# Antibody substitutions against a DUF1488 family protein

The target, a DUF1488 family protein: MNIYRHTFTAVCPNDAEVIVYSLEIRSPQMILVEHIKTATALIKEGYQEQIADELAERFGGDQVIKAVHQGVEIETVRLSG

The starting antibody Fv: VH: EVQLVQSGAEVKKPGESLKISCKGSGYTSSIRKIGWVRQMPGKGLEWMGIINFASGIARYSPSFQGQVTISADKSITTAYLQWSSLKASDTAMYYCARLTFQIGSGEDHWGQGTLVTVSS VL: DIVMTQTPLSSPVTLGQPASISCRSSQSLSYLGVEIFLYWLQQRPGQPPRLLIYEISNRASGVPDRFSGSGAGTDFTLKISRVEAEDVGVYYCMQDFQLPRTFGGGTKVEIK

This is the structural model for those sequences.
């Protein structure tokens, strides 16, 4: 079991604000760090729930992303089941 | 194993509404997204859009935005494709699909297709 | 949108002979040296599509080893080393680099 942590940015579609996301992936499978860097960098824009869904699709495992939207911290969890 | 079963063929007139379905079975907890693909007679494949069951949010390819509605009922693992007013140009085969885009893994499931014929 | 252009449109092949299908993207599918965002699908007559090759060169489960994929950047190739009757159908490349996902126009493989 590896735990990967990465910070990336994406634009909020609603107000065009650059949002900083904190990603954590807990995975029993090895994930190459360049794949994490690439997949997150290719996410230019999206709502937090959509970003969480895309990263869950890409990497599987148990995932959490956190960001602050207009002063409210939102944590989005996706479990592999 | 995962299976996707689509609703049956439809013969409709222009201006009528239609809602077709794609139901998942098997390990349905592994079905996170369902996409819809159109294939016009004698033509290639086109992504129409994708819906995520967790969020309930659909994303549409630009040419289909505002032309169809993609929705889901996660309690029965079913995705829907809906037209409010059909056109003759909507005559096509419609597939639902689940492809894993998980890096390092390649798995796919497709519905059998739903033929929609729209003629005056 | 990323445009995927396939050639040839039709590939009639004698049984047991090779076939080669080209797919070209309107922009590079590589980022930070990562080259994984290209897929190949097969659609046999009267059937739904199925995944054939994922991440440029990996065969999906149950796909015979006569199928191989290669390429990088904007240029990708699917090869069938010895065409069999069951290989008749239409082959599509698909990119997953940028939304919306897009398909190539398809290449029909048929026995002559």
């Amino acid at each position: 079991m590896n735990i990967y942590r990465h910070t990336f940015t994406a634009v909020c579609p609603n107000d065009a604000e650059v949002i900083v996301y904190s990603l954590e992936i807990r995975s029993p499978q090895m994930i190459l760090v360049e794949h994490i860097k690439t997949a997150t960098a290719l996410i230019k824009e999206g709502y937090q729930e959509q970003i969480a869904d895309e990263l869950a699709e890409r990497f599987g495992g148990d995932q959490v992303i956190k960001a602050v939207h207009q002063g409210v911290e939102i944590e989005t969890v996706r479990l592999s089941g | 194993e995962v299976q996707l079963v689509q609703s049956g063929a439809e013969v409709k007139k222009p201006g009528e509404s239609l809602k077709i379905s794609c139901k998942g079975s098997g390990y349905t907890s592994s079905i996170r997204k369902i996409g819809w693909v159109r294939q016009m007679p004698g033509k290639g494949l086109e992504w129409m859009g994708i819906i995520n069951f967790a969020s309930g949010i659909a994303r549409y390819s630009p040419s289909f935005q505002g032309q169809v509605t993609i929705s889901a009922d996660k309690s029965i693992t079913t995705a829907y494709l809906q037209w409010s007013s059909l056109k003759a140009s909507d005559t096509a085969m419609y597939y639902c699909a689940r492809l894993t885009f998980q890096i390092g893994s390649g798995e796919d499931h497709w519905g059998q297709g739903t033929l929609v014929t729209v003629s005056s | 949108d990323i445009v995927m252009t396939q050639t040839p449109l039709s590939s009639p092949v004698t049984l047991g002979q090779p076939a080669s299908i080209s797919c070209r993207s309107s922009q590079s599918l590589s980022y930070l040296g990562v080259e994984i965002f290209l897929y190949w699908l097969q659609q046999r007559p009267g059937q739904p599509p199925r995944l054939l090759i994922y991440e440029i060169s990996n065969r999906a489960s149950g796909v015979p080893d006569r199928f191989s994929g290669s390429g990088a950047g904007t240029d990708f190739t699917l090869k069938i080393s010895r065409v069999e009757a069951e290989d008749v159908g239409v082959y599509y490349c698909m990119q997953d680099f940028q939304l919306p996902r897009t398909f190539g126009g398809g290449t029909k493989v048929e026995i002559k």

Every structure and binding outcome here is computed, with no affinity measurement behind it.

## 1. H:Q102D

H: and L: mark the antibody's heavy and light chains, each numbered sequentially, while target residues have no prefix. In CDR-H3, H:Q102 rests against R58 and F59 and shares a backbone hydrogen bond with E57. What happens if it becomes aspartate?

Result: The predicted effect is strongly negative, and no reliable pose emerges. Aspartate probably gives up packing while bringing negative charge near E57.

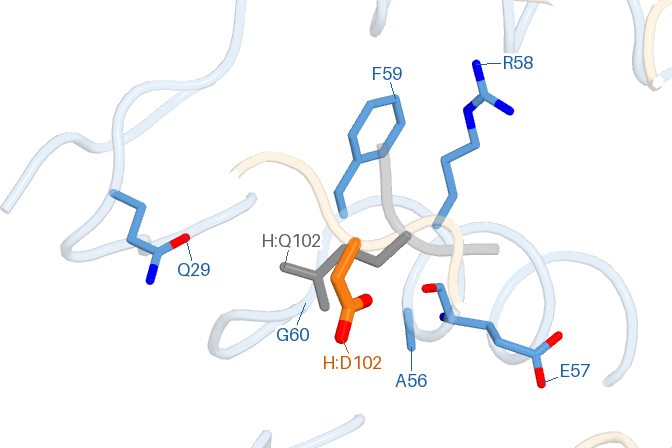
H:Q102D near E57, R58 and F59, with the old side chain gray, the new one orange and target residues blue. Dashes in these pictures mark polar contacts in a single prediction; the text goes by what most predictions agree on, which may be fewer bonds.

## 2. L:Y31D

L:Y31 in CDR-L1 lies across the helical residues T38, A41 and L42. How does aspartate fare here?

Result: This substitution has a negative predicted effect. L:D31 still touches T38 and L42, and its backbone hydrogen-bonds to T38, but contact with A41 disappears. This largely nonpolar patch likely prefers a ring to a small charged group.

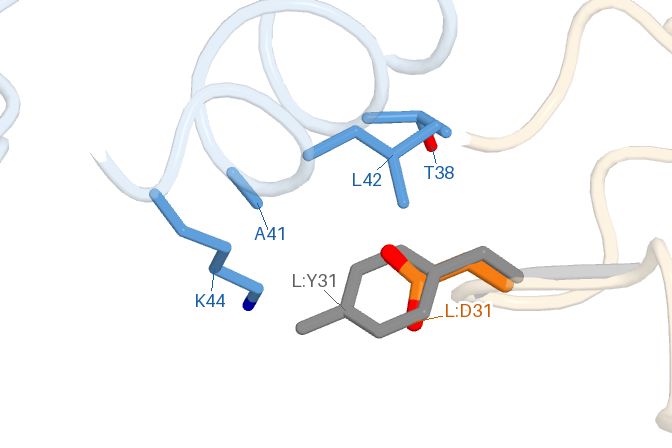
L:Y31D beside T38, A41 and L42.

## 3. H:F101E

The ring of H:F101 in CDR-H3 leans on E57. What does glutamate do in its place?

Result: The mutant cannot be placed confidently, and the predicted effect is sharply negative. Lost ring packing and repulsion from E57 are plausible causes.

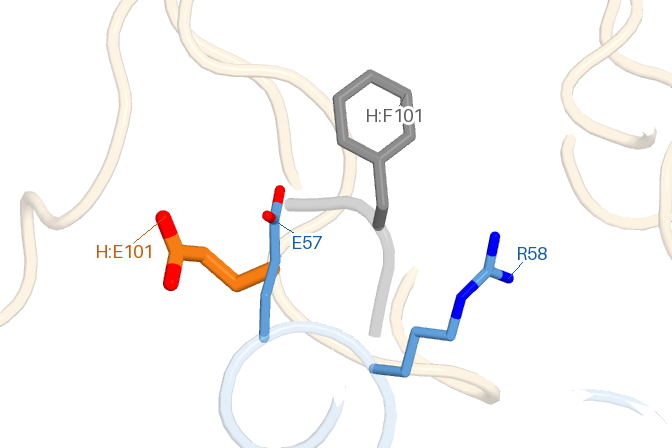
H:F101E with E57 and R58.

## 4. H:F101W

What if the same phenylalanine against E57 becomes tryptophan?

Result: The predicted effect is negative, though less so than with glutamate, and the pose is again uncertain. Together, these mutants suggest a space suited to a ring of phenylalanine's size.

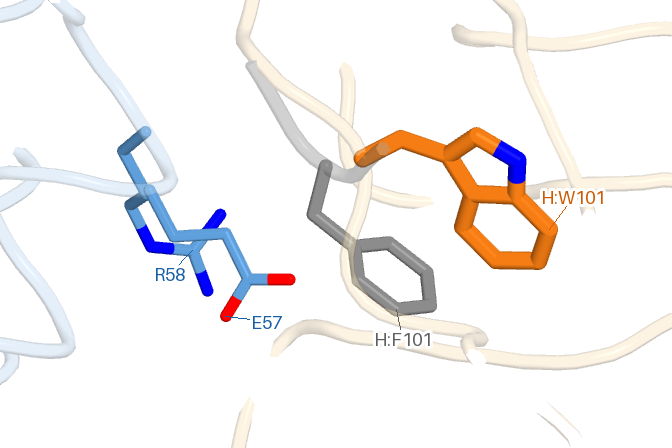
H:F101W with E57 and R58.

## 5. L:I36E

L:I36 in CDR-L1 only grazes H35. What follows from putting glutamate there?

Result: A large negative effect is predicted, with no dependable pose. So light a contact does not explain this; isoleucine may help shape its own loop.

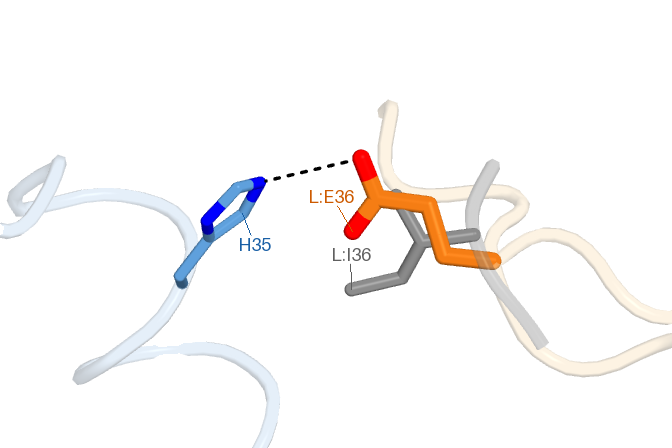
L:I36E next to H35.

## 6. L:V34L

L:V34, in the same loop, sits against E34, H35 and T38 on a target helix. How does leucine, one carbon larger, compare?

Result: Its predicted effect is strongly negative, and the binding arrangement is unresolved. The site may be too snug for a longer side chain.

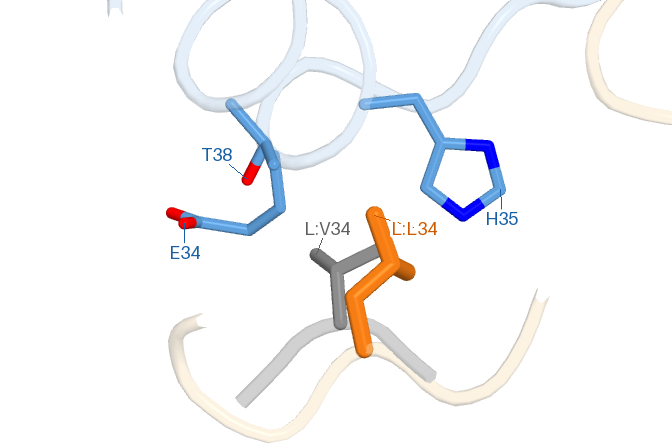
L:V34L among E34, H35 and T38.

## 7. L:D96T

L:D96 in CDR-L3 holds R58 through a salt bridge and a backbone hydrogen bond. What changes with threonine?

Result: The predicted effect is about neutral, and the substitution is not kept. The backbone bond survives without the salt bridge, while L:R101 gains a bridge to E54 that may compensate.

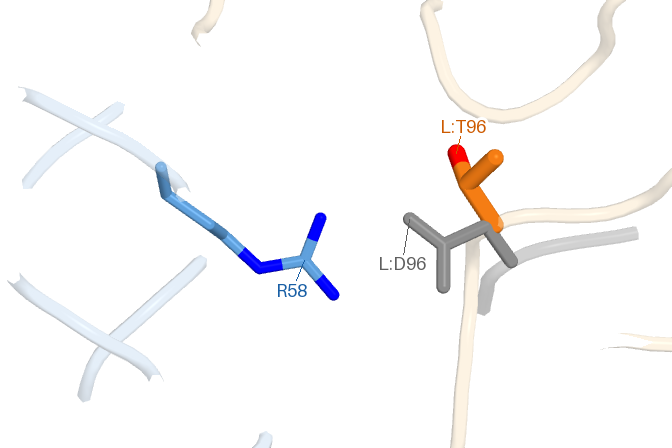
L:D96T facing R58.

## 8. L:F37W

L:F37 in CDR-L1 contacts T38, L42 and R58. How does the interface respond to tryptophan?

Result: The prediction is essentially unchanged, so phenylalanine stays. L:W37 keeps L42 and R58 and trades T38 for A39. Among other shifts, H:R32 gains a salt bridge to D53 but approaches the like-charged R78, and L:R101 loses its bridge to E57. Gains and losses may cancel.

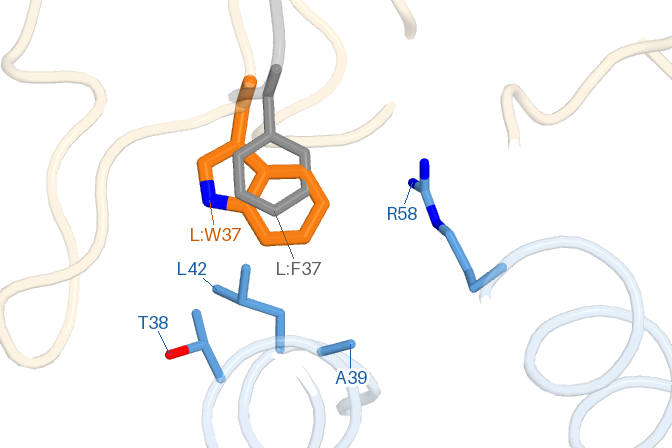
L:F37W with T38, A39, L42 and R58.

## 9. L:I36N

Return to L:I36 and its faint contact with H35. What does uncharged asparagine do?

Result: The predicted effect is severely negative, without a trustworthy pose. Since glutamate behaves similarly, losing a branched hydrophobic side chain is a likelier cause than charge.

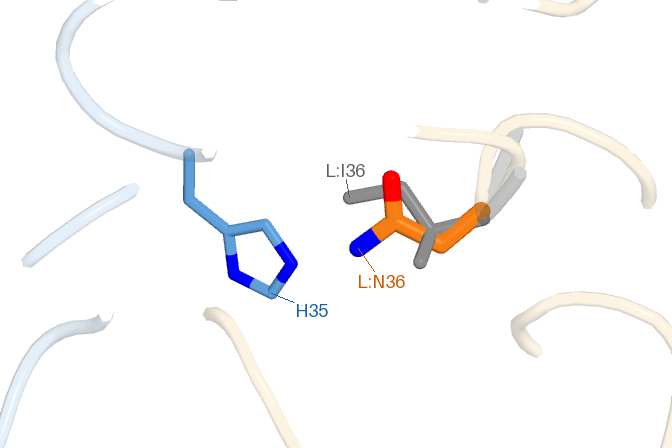
L:I36N next to H35.

## 10. H:I103L

H:I103 in CDR-H3 nestles among H35, R58 and F59, with a backbone-to-backbone hydrogen bond to R58. How does its isomer leucine perform?

Result: Leucine has a large negative predicted effect and yields no convincing pose. With size and hydrophobicity nearly unchanged, the position of the branch probably matters.

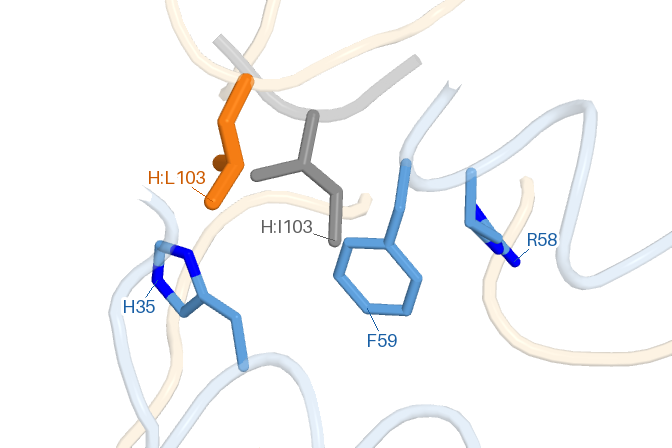
H:I103L laid onto the earlier design's pose, near H35, R58 and F59.

## 11. H:N52Y

The starting Fv remains the best design so far, and its H:N52 in CDR-H2 touches and hydrogen-bonds to D53. What comes of tyrosine here?

Result: The predicted effect is positive, and H:N52Y is carried forward. Tyrosine lies against D53 and E54 and hydrogen-bonds to E54. Elsewhere, H:R59 gains a bond to the E45 backbone, while several contacts disappear, including the bond from H:R32 to the L79 backbone. Tyrosine's broader surface and longer reach likely suit this acidic helix.

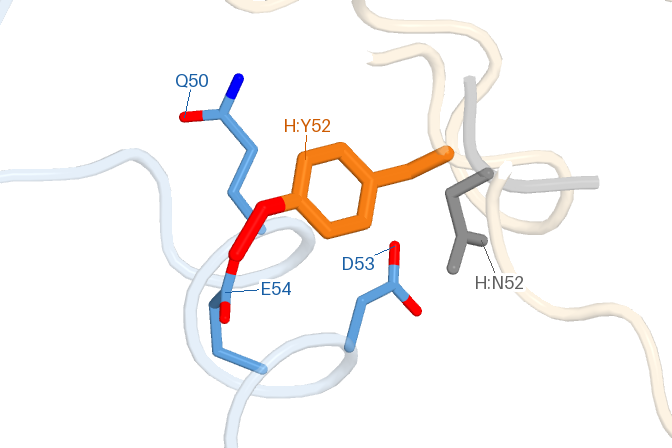
H:N52Y beside Q50, D53 and E54.

## 12. H:S55R

In the best design so far, H:S55 of CDR-H2 just brushes E49 and D53. What does arginine bring?

Result: A negative effect is predicted, although H:R55 contacts Y47 and forms a salt bridge with E49. These gains may not repay the cost of ordering and desolvating a long, charged side chain.

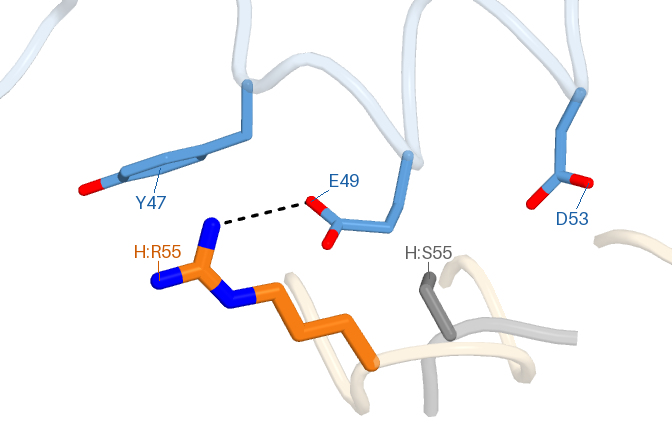
H:S55R with Y47, E49 and D53.

## 13. H:I103M

H:I103 still meets H35, R58 and F59. What happens with flexible methionine?

Result: The predicted effect is strongly negative. H:M103 retains the backbone bond to R58 but packs only against F59, and contacts shift elsewhere. As with leucine, the site appears to need isoleucine's particular shape.

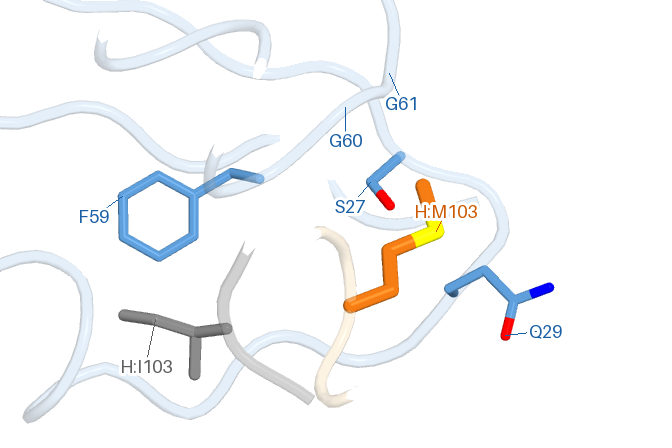
H:I103M with the old binder laid onto the new pose, near Q29, F59 and G60.

## 14. H:Q102I

H:Q102 now simply rests on R58 and F59. How does isoleucine compare?

Result: This mutant shows a large negative predicted effect. It keeps R58 and gains a backbone bond to E57, but loses F59. Both isoleucine and aspartate may lack the reach of glutamine.

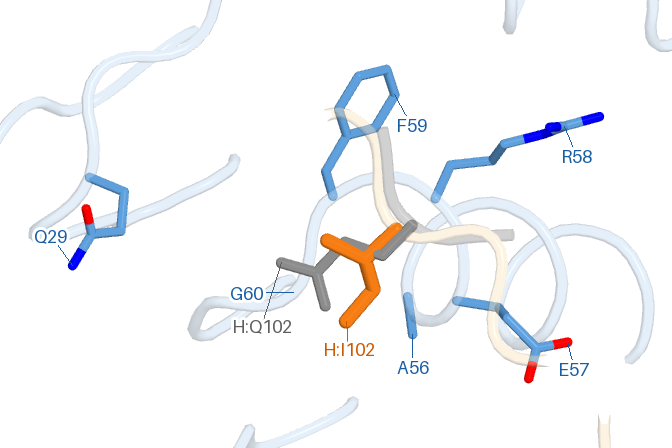
H:Q102I near E57, R58 and F59.

## 15. L:Y39E

L:Y39 in CDR-L1 makes marginal contact with R58. What if it becomes glutamate?

Result: The predicted effect is negative. L:E39 makes no lasting target contact, so the opposite charges do not pair. Tyrosine may support neighboring loops, though the contacts leave this open.

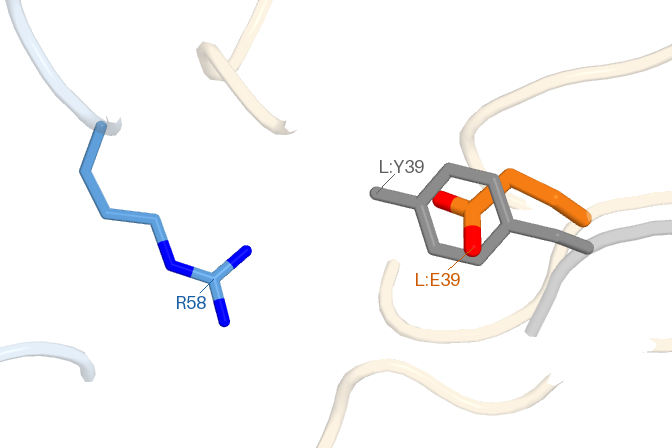
L:Y39E near R58.

## 16. L:V34G

L:V34 still touches E34, H35 and T38. What does glycine do there?

Result: The prediction is for a strongly negative effect. L:G34 hydrogen-bonds to T38 through its backbone and L:I36 settles against H35, but valine's packing is gone. Alongside the leucine mutant, this suggests a narrow size preference.

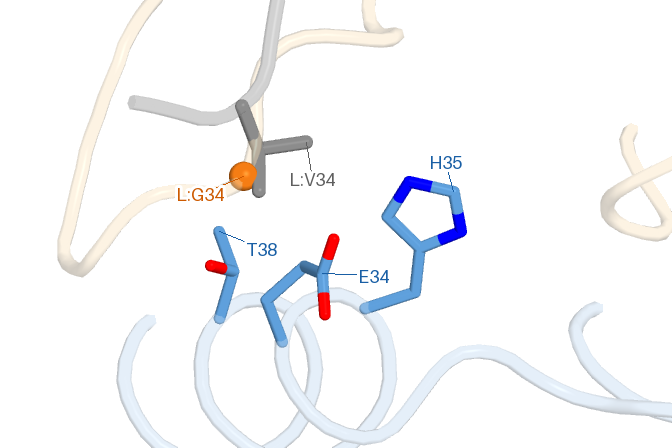
L:V34G among E34, H35 and T38.

## 17. H:K33S

In the best design so far, H:K33 of CDR-H1 forms a salt bridge with E54 and lies against E57. What is the effect of serine?

Result: The predicted effect is strongly positive, and the substitution is kept. H:S33 hydrogen-bonds to E57. New hydrogen bonds also join H:S55 to D53 and L:Y31 to K44, and H:A54 meets R78. Meanwhile, H:Y52 stops packing against E54 and H:R59 loses its bond to E45. The smaller residue probably lets the surrounding loops seat better, outweighing the lost salt bridge.

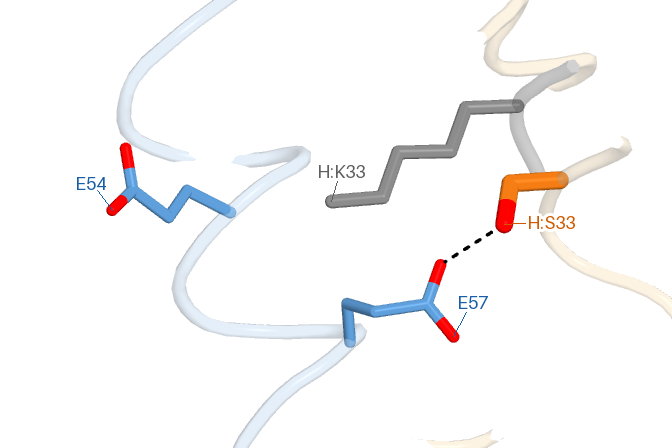
H:K33S with E54 and E57.

## What the predictions favor

The best design overall carries H:N52Y and H:K33S and ranks far above the start in predicted binding.

Its sequence: VH: EVQLVQSGAEVKKPGESLKISCKGSGYTSSIRSIGWVRQMPGKGLEWMGIIYFASGIARYSPSFQGQVTISADKSITTAYLQWSSLKASDTAMYYCARLTFQIGSGEDHWGQGTLVTVSS VL: DIVMTQTPLSSPVTLGQPASISCRSSQSLSYLGVEIFLYWLQQRPGQPPRLLIYEISNRASGVPDRFSGSGAGTDFTLKISRVEAEDVGVYYCMQDFQLPRTFGGGTKVEIK

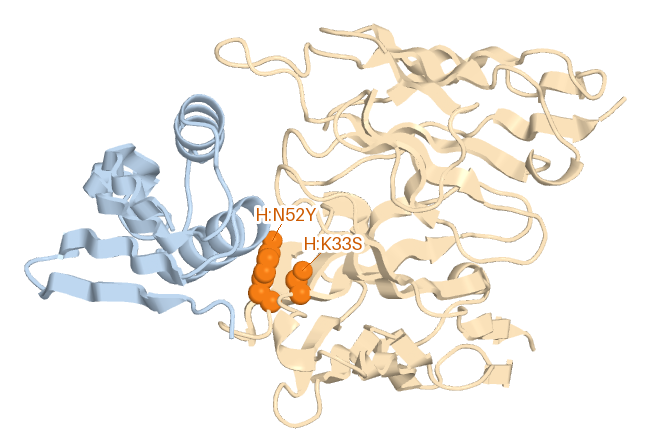
The final complex, with the target pale blue, the binder pale orange and the H:N52Y and H:K33S side chains as orange spheres.

Around R58 and F59, the predictions favor isoleucine at H:103 and glutamine at H:102, with phenylalanine beside them at H:101. Along the helix from E34 to L42, they favor tyrosine at L:31, compact valine at L:34, hydrophobic isoleucine at L:36 and an aromatic ring at L:37. Position L:96 accepts aspartate or threonine, both keeping the backbone bond to R58.

Facing acidic D53, E54 and E57, the preferred residues are neutral hydrogen bonders: tyrosine at H:52 and serine at H:33 and H:55. Long basic side chains fare worse at those two serine positions despite forming salt bridges. The predictions also argue against acids at H:101, H:102, L:31, L:36 and L:39, and against even conservative changes of shape at H:103 and L:34.